# A nanobody against magnesium-dependent phosphatase-1

A lone aspartate sits among the prolines, leucines and valines of this site on magnesium-dependent phosphatase-1 from unclassified Betaproteobacteria. The binder is a 113-residue nanobody that meets the site with both its framework and its complementarity-determining loops (CDRs). Every structure and binding effect here is computed rather than measured.

Target sequence: MKPYKNKKVIFDLDKTIWNCFDKHKNEIWAKQLVPPFKLESSGNVVDDVGNFCQLRSDVGYFVSEVNSRGIEISFLSVGARLNLPMEFQPSYLLLKKFGLLNFFQGDNKLLYKTARKINFLSDDIFYIFIDDSESVLSDLELKQNVLAIDAKNITTWMGLIKKVDNVLNKID

Starting nanobody: QVQLQESGGGLVQAGGSLRLSCAASGNTSDLLFMGWYRQAPGKEREFVAAITRSGVTFYADSVKGRFTISRDNAKNTVYLQMNSLKPEDTAVYYCASINTGYWGQGTQVTVSS

Here is the predicted structure of the unmutated complex.
């Protein structure tokens, strides 16, 4: 097996880390949120117009555990359609409001143009890539250096840590 | 469907001021996160300023302290007050609905030295 230069974890955001809803409980994307945001006692984040987002149970624990192993974490997600600076985009502000932004120390991207996520990967790095999108997952299956994880199939984030550890031990 | 129409552009001497307006018409209930962008010849369209329905504002570093974005929700209109204009502010200025991705037609601002 070819040695890899490094190992990284990449997250999608919507339907991977959180789920967002309008005030009628229809699913929406974070890019549709309107700042400012408020963190409620329930742990939900509510925007200025009554939309709300829920962090998936124990995903914060998983992110913290990966970080404690010295593994670089980044997000790679579809952002606003307009060229809005990342620090002003709703997805970025939401990650910050959930208190998770500091764990994402890698090369974070919010895509505003049509682009395939595999175009942002290097062949000499091993990636664990967590995403809910069927088209993204199908692209990722074409890459030898990627473990694609379908976020829809995560039963517990705690159990995912064991899978991550097992895979990373095999490629060492 | 939403239509965005900019006005207030023109020729101004360096150090001068202009006020741009963006009137929105049609289905305006979705105009929650509005902004101004600009495009100089041979350059990509760049972010200038944005404002939410409740009045929270965002500014590009290059215009902070000189430009002020505001809105009148009753009139469905967004304004950009541009003070202390510099020749590098010369561009076509576009109003945009950030949450829906719609653009206005653009208005030319030319700042002479």
């Amino acid at each position: 097996m070819k040695p890899y230069k490094n190992k990284k974890v990449i997250f999608d955001l919507d339907k991977t880390i959180w789920n967002c809803f309008d005030k009628h409980k229809n699913e929406i994307w974070a890019k549709q949120l309107v700042p400012p945001f408020k963190l409620e006692s329930s742990g939900n984040v509510v925007d200025d117009v009554g939309n709300f987002c829920q962090l998936r149970s124990d995903v914060g624990y998983f992110v913290s555990e990966v970080n404690s192993r010295g593994i670089e974490i980044s997000f790679l997600s579809v952002g606003a359609r307009l060229n809005l600076p990342m620090e002003f985009q709703p997805s970025y502000l939401l990650l910050k409001k959930f208190g998770l932004l500091n764990f994402f120390q890698g090369d974070n991207k919010l895509l505003y143009k049509t682009a395939r996520k595999i175009n942002f990967l290097s062949d000499d790095i091993f990636y664990i890539f967590i995403d809910d999108s069927e088209s993204v997952l199908s692209d990722l299956e074409l890459k030898q250096n990627v473990l694609a994880i379908d976020a829809k199939n995560i039963t517990t984030w705690m159990g995912l840590i064991k899978k991550v550890d097992n895979v990373l031990n095999k490629i060492d | 469907q939403v239509q965005l129409q900019e006005s207030g552009g023109g020729l101004v001497q360096a150090g001068g001021s202009l006020r741009l307006s963006c009137a929105a018409s049609g289905n305006t209930s979705d105009l929650l996160f509005m902004g101004w962008y600009r495009q100089a010849p041979g350059k990509e369209r760049e972010f200038v300023a944005a404002i939410t329905r409740s009045g929270v504002t965002f500014y590009a570093d290059s215009v902070k302290g000189r430009f002020t974005i505001s809105r009148d929700n009753a009139k469905n209109t967004v304004y950009l007050q541009m003070n202390s204009l510099k020749p590098e502010d010369t561009a076509v200025y576009y109003c945009a609905s950030i949450n829906t991705g719609y653009w206005g037609q653009g208005t030319q601002v030319t700042v002479s030295s």

Numbering runs sequentially along each chain, not by an antibody scheme. All mutations are in the binder, and each mutant builds on the working design, the best one so far.

## 1. F58Y and I98L

Binder Phe58 in CDR2 rests on target Pro35 and Phe88, while Ile98 in CDR3 meets target Leu82 and Leu84. When F58Y and I98L are introduced, predicted binding is greatly weakened. The mutant has no reliable bound pose, so contacts cannot show which of these conservative changes matters. Neither is kept.

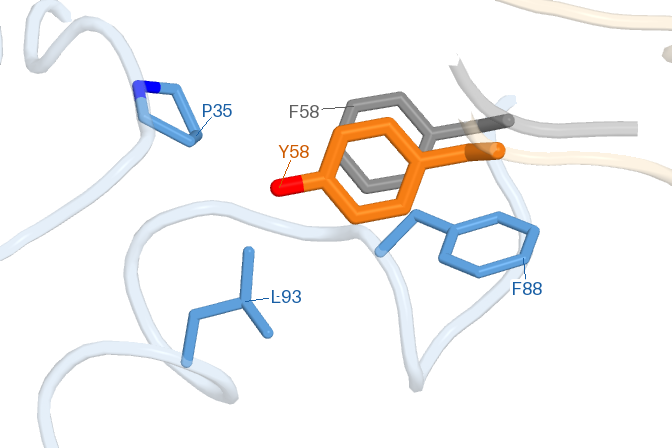
F58Y beside target Pro35, Phe88 and Leu93, with the old side chain gray, the new one orange and target residues blue. The close-ups each come from a single predicted structure, whose polar contacts are dashed; some don't hold up in repeat predictions, and the text doesn't count them.

## 2. F58V and S97F

F58V removes the ring lying on target Pro35 and Phe88, and S97F enlarges a CDR3 serine that grazes target Leu82. Modelled binding deteriorates sharply, and both are dropped. No convincing complex emerges. Valine may be too short to replace the ring, or the new phenylalanine may crowd the interface.

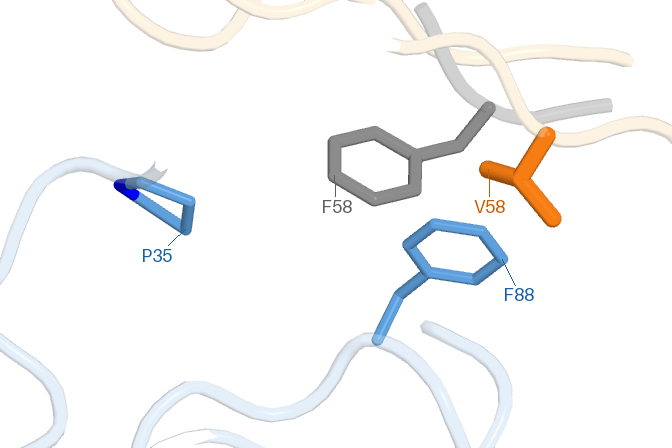
F58V with target Pro35 and Phe88.

## 3. F33W

Binder Phe33 in CDR1 sits against target Pro35, Leu84 and Pro90. Carrying F33W, the nanobody is predicted to be a stronger binder, and it becomes the working design. Tryptophan keeps the same partners, so the gain probably comes from its larger ring covering this nonpolar patch more fully.

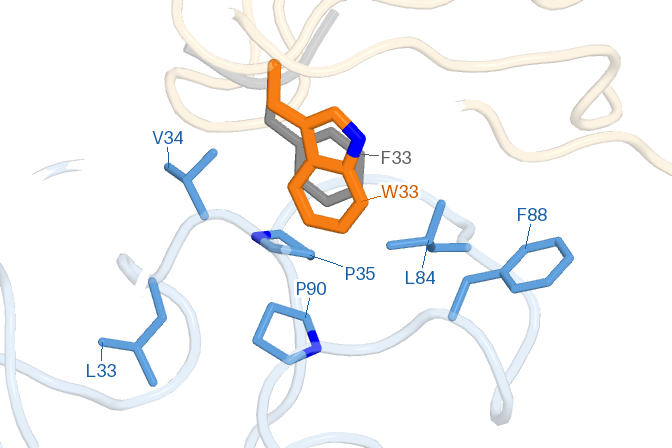
F33W among target Leu33, Val34, Pro35, Leu84, Phe88 and Pro90.

## 4. S97R

Binder Ser97 in CDR3 has no consistent target contact in the working design. The S97R mutant shows essentially unchanged computed binding and is not adopted. Arginine only brushes target Leu82, which suggests that its bulk and charge stay mostly outside the interface.

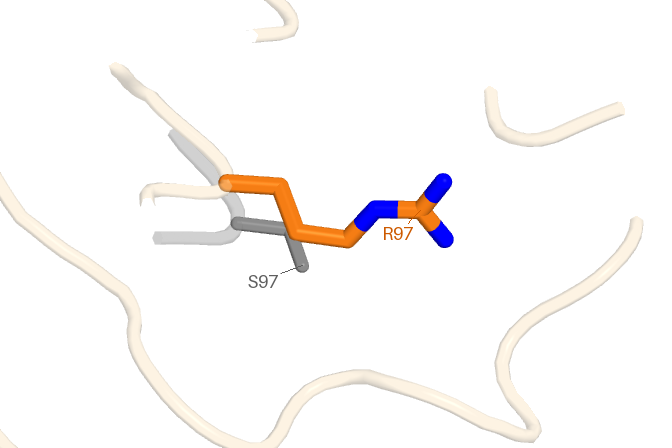
S97R, with no target residue near enough to draw.

## 5. I98F

Binder Ile98 in CDR3 lies against target Leu84. Relative to the working design, I98F is predicted to bind far worse, so isoleucine stays. Phenylalanine still touches Leu84, and the contacts alone do not explain the loss. A flat ring may fit here less well than a compact, branched side chain.

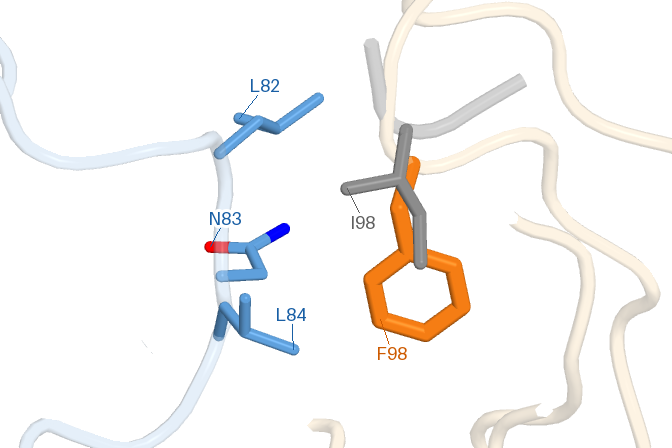
I98F beside target Leu82, Asn83 and Leu84.

## 6. S54T and S97D

Binder Ser54 in CDR2 hydrogen-bonds to target Asp48, whereas binder Ser97 has no regular partner. With S54T and S97D, the complex is expected to be looser than the working design's, and the pair is discarded.

Thr54 touches Asp48 without the hydrogen bond, although binder Tyr37 gains one to the backbone of target Leu82. Losing the serine's bond is a plausible cost, but the added charge at 97 may also contribute.

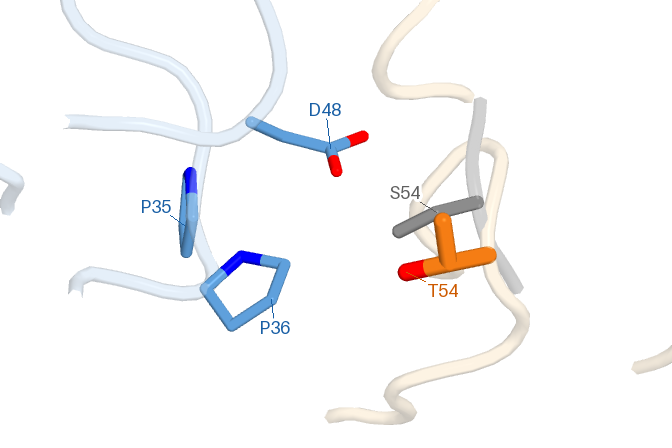
S54T near target Pro35, Pro36 and Asp48.

## 7. L32D and A96V

Binder Leu32 in CDR1 contacts target Val34 and Val49, and Ala96 in CDR3 makes no lasting contact. When L32D and A96V enter the working design, predicted binding improves. Both are carried forward alongside F33W.

Asp32 still meets the same valines, and Val96 lightly touches target Leu82. Binder Trp33 and Asn99 now reach target Val34, and binder Ile98 reaches target Arg81, while binder Tyr37 loses target Asn83. Aspartate is not an obvious partner for valines, so the benefit may come from the surrounding loops settling closer. Neither mutation can be credited alone.

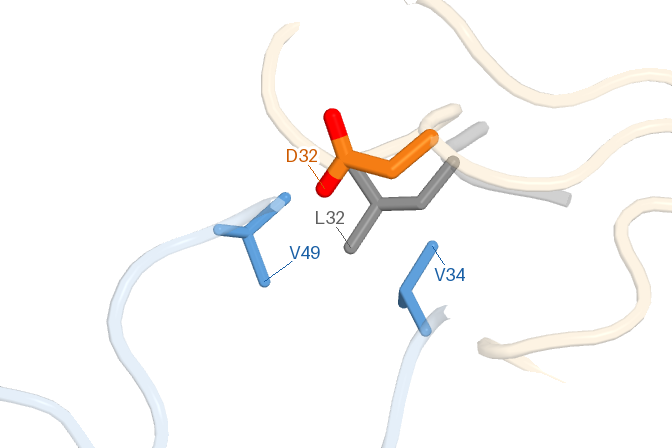
L32D beside target Val34 and Val49.

## 8. W33L and T52S

Binder Trp33 now spans target Val34, Pro35, Leu84 and Pro90, while Thr52 in CDR2 skims target Val34, Pro35 and Asp48. After W33L and T52S, computed binding deteriorates severely, and the working design stands. The mutant cannot be placed on the target with confidence. Loss of the broad ring is a likely cause, though T52S is not tested separately.

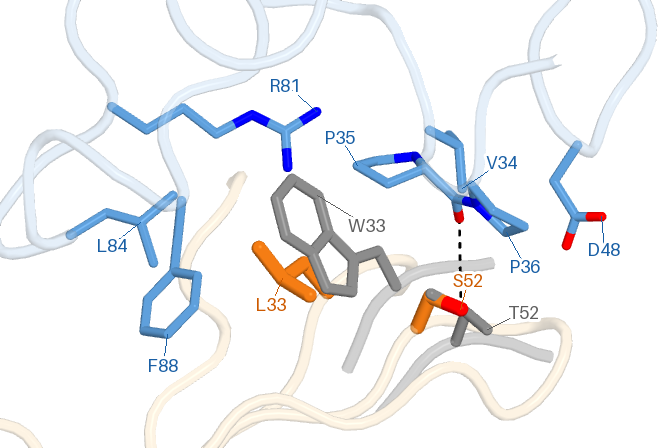
W33L and T52S with target Val34, Pro35, Pro36, Asp48, Arg81, Leu84 and Phe88.

## 9. I98Y

Binder Ile98 nestles against target Arg81, Leu82 and Leu84. Carrying I98Y, the nanobody is predicted to be a much weaker binder, and the mutation is rejected.

Tyr98 touches target Asn83 and Leu84 and forms a backbone-to-backbone hydrogen bond with Leu82. Binder Tyr37 leaves Leu82 to contact Asn83 and bond to its backbone. Binder Asp32 loses target Val49, and the backbone hydrogen bond between binder Arg45 and Asn83 disappears. As with phenylalanine, a ring seems to fit poorly here, and the new hydrogen bonds apparently do not compensate.

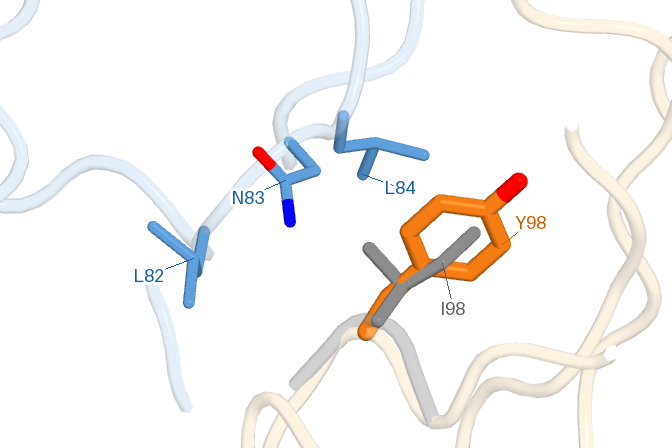
I98Y near target Leu82, Asn83 and Leu84, with the old binder laid onto the new pose.

## 10. S54G and F58H

S54G removes the hydroxyl that bonds to target Asp48, and F58H puts a smaller, more polar ring where phenylalanine meets target Pro35 and Phe88. The mutant shows greatly reduced modelled binding and is set aside. Gly54 hardly reaches Asp48, and His58 retains Phe88 but loses Pro35. Either loss could loosen the hold of CDR2.

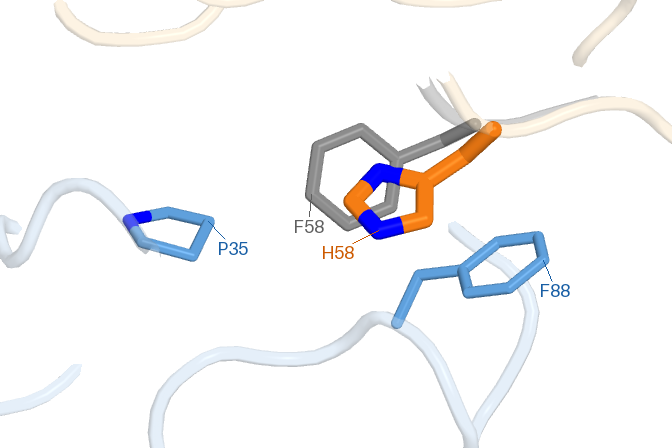
F58H with target Pro35 and Phe88.

## 11. T52E and Y59V

Both CDR2 positions make only glancing contact, binder Thr52 with target Val34, Pro35 and Asp48, and binder Tyr59 with target Phe88. Relative to the working design, T52E with Y59V is expected to bind far worse, and neither is retained. There is no dependable pose to inspect. Glutamate might crowd the site or repel Asp48, and replacing Tyr59 might unsettle neighbouring Phe58.

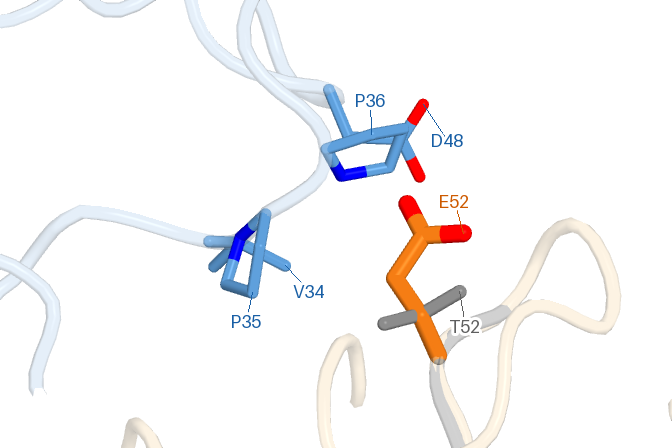
T52E near target Val34, Pro35, Pro36 and Asp48, with the mutant laid onto the working design's pose.

## 12. T52R and Y59F

T52R puts a positive charge where threonine skirts target Val34, Pro35 and Asp48, and Y59F removes the hydroxyl from the tyrosine near target Phe88. This pair comes out far looser than the working design in the prediction and is dropped. Again no trustworthy pose is found. Since mutants with either charge at 52 fare badly, limited room may matter more than sign, although both also alter position 59.

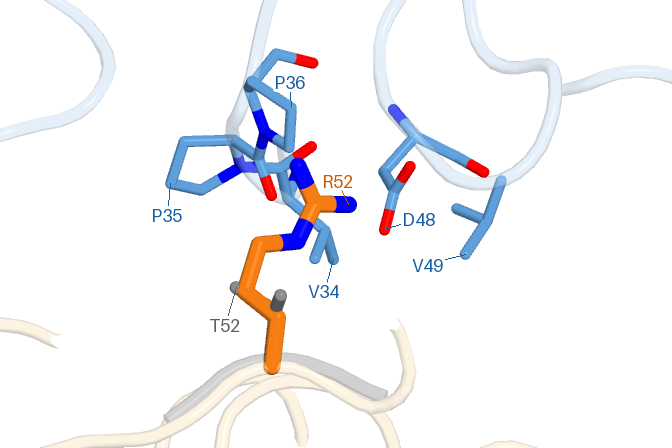
T52R near target Val34, Pro35, Pro36, Asp48 and Val49, with the mutant laid onto the working design's pose.

## 13. V56I

Binder Val56 in CDR2 leans on target Pro36. When V56I is introduced, predicted binding is left essentially unchanged, and valine remains. Isoleucine makes the same contact, so its extra carbon seems to be accommodated without covering much more of the target.

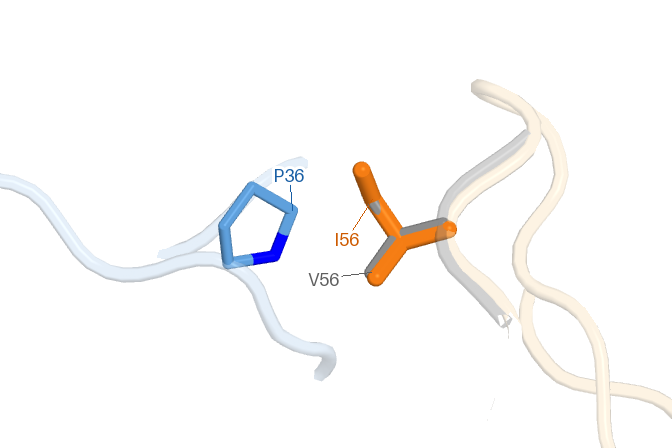
V56I beside target Pro36.

## 14. T52I

This mutant changes only binder Thr52, which lies just within reach of target Val34, Pro35 and Asp48. Computed binding deteriorates after T52I, so threonine is kept. Isoleucine presses more closely on Val34 and Pro35 but no longer touches Asp48. A small polar residue may suit this spot beside a carboxylate better than a larger hydrophobic one.

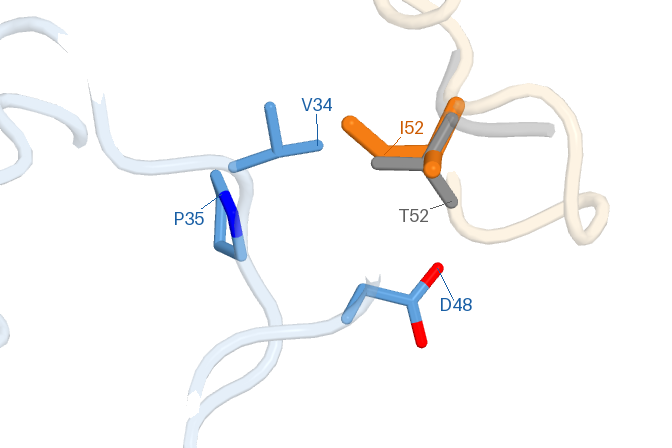
T52I with target Val34, Pro35 and Asp48.

## 15. S54H and V96I

Binder Ser54 supplies the hydrogen bond to target Asp48, and binder Val96 grazes target Leu82. Carrying S54H and V96I, the nanobody is predicted to be a far weaker binder, and neither mutation is adopted.

The pose shifts. His54 trades the Asp48 bond for contact with target Val34 and Val49, and Ile96 meets target Asn83. Binder Asp32 leaves those valines for a salt bridge with target Arg81, binder Trp33 exchanges Val34 for Arg81, and binder Tyr37 bonds to the Asn83 backbone. The larger side chains probably push the nanobody into a poorer overall fit.

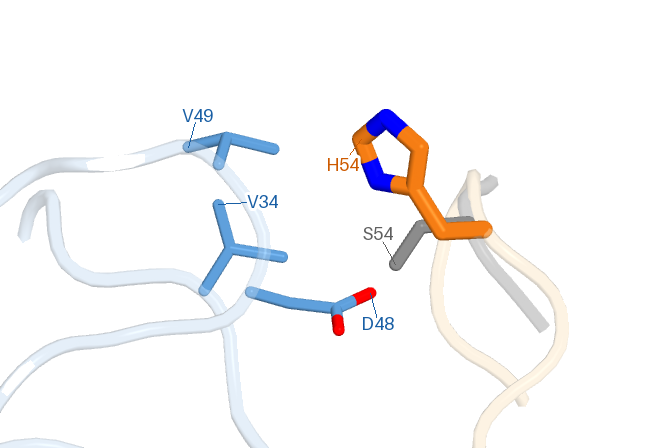
S54H near target Val34, Asp48 and Val49, with the old binder laid onto the new pose.

## What this target wants from a binder

The best design overall is mutant 7, which carries L32D, F33W and A96V. It is predicted to bind better than the starting nanobody, and its interface is modelled with confidence.

Final nanobody: QVQLQESGGGLVQAGGSLRLSCAASGNTSDLDWMGWYRQAPGKEREFVAAITRSGVTFYADSVKGRFTISRDNAKNTVYLQMNSLKPEDTAVYYCVSINTGYWGQGTQVTVSS

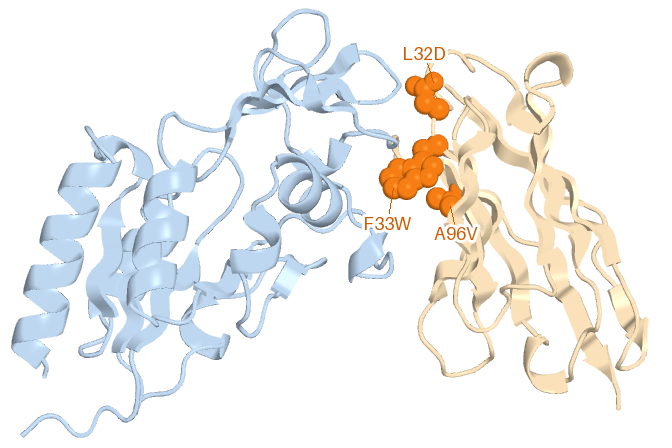
The whole final complex, with the target pale blue, the binder pale orange and side chains that differ from the start as orange spheres.

The predictions favor a largely hydrophobic binding face. Its clearest preference is tryptophan at binder position 33, covering target Val34, Pro35, Leu84 and Pro90. They also favor a branched aliphatic Ile98 against target Arg81, Leu82 and Leu84, and a small polar Thr52. Keeping binder Phe58 on target Pro35 and Phe88, and binder Ser54 bonded to target Asp48, looks advisable, though that evidence comes only from paired mutations. Binder Asp32 and Val96 are likewise supported only together.

The framework, untested here, completes the interface. Its Tyr37 and Trp103 meet target Leu82, its Arg45 bonds to target Asn83, and its Phe47 covers target Leu84, Pro85 and Phe88.

In the binder, isoleucine at 56 and arginine at 97 appear tolerated but bring no predicted gain. The predictions argue against aromatic rings at 98 and extra bulk at 52 and, less directly, against shrinking 33 or replacing 54 or 58. They favor preserving the existing fit over gaining hydrogen bonds or salt bridges at its expense.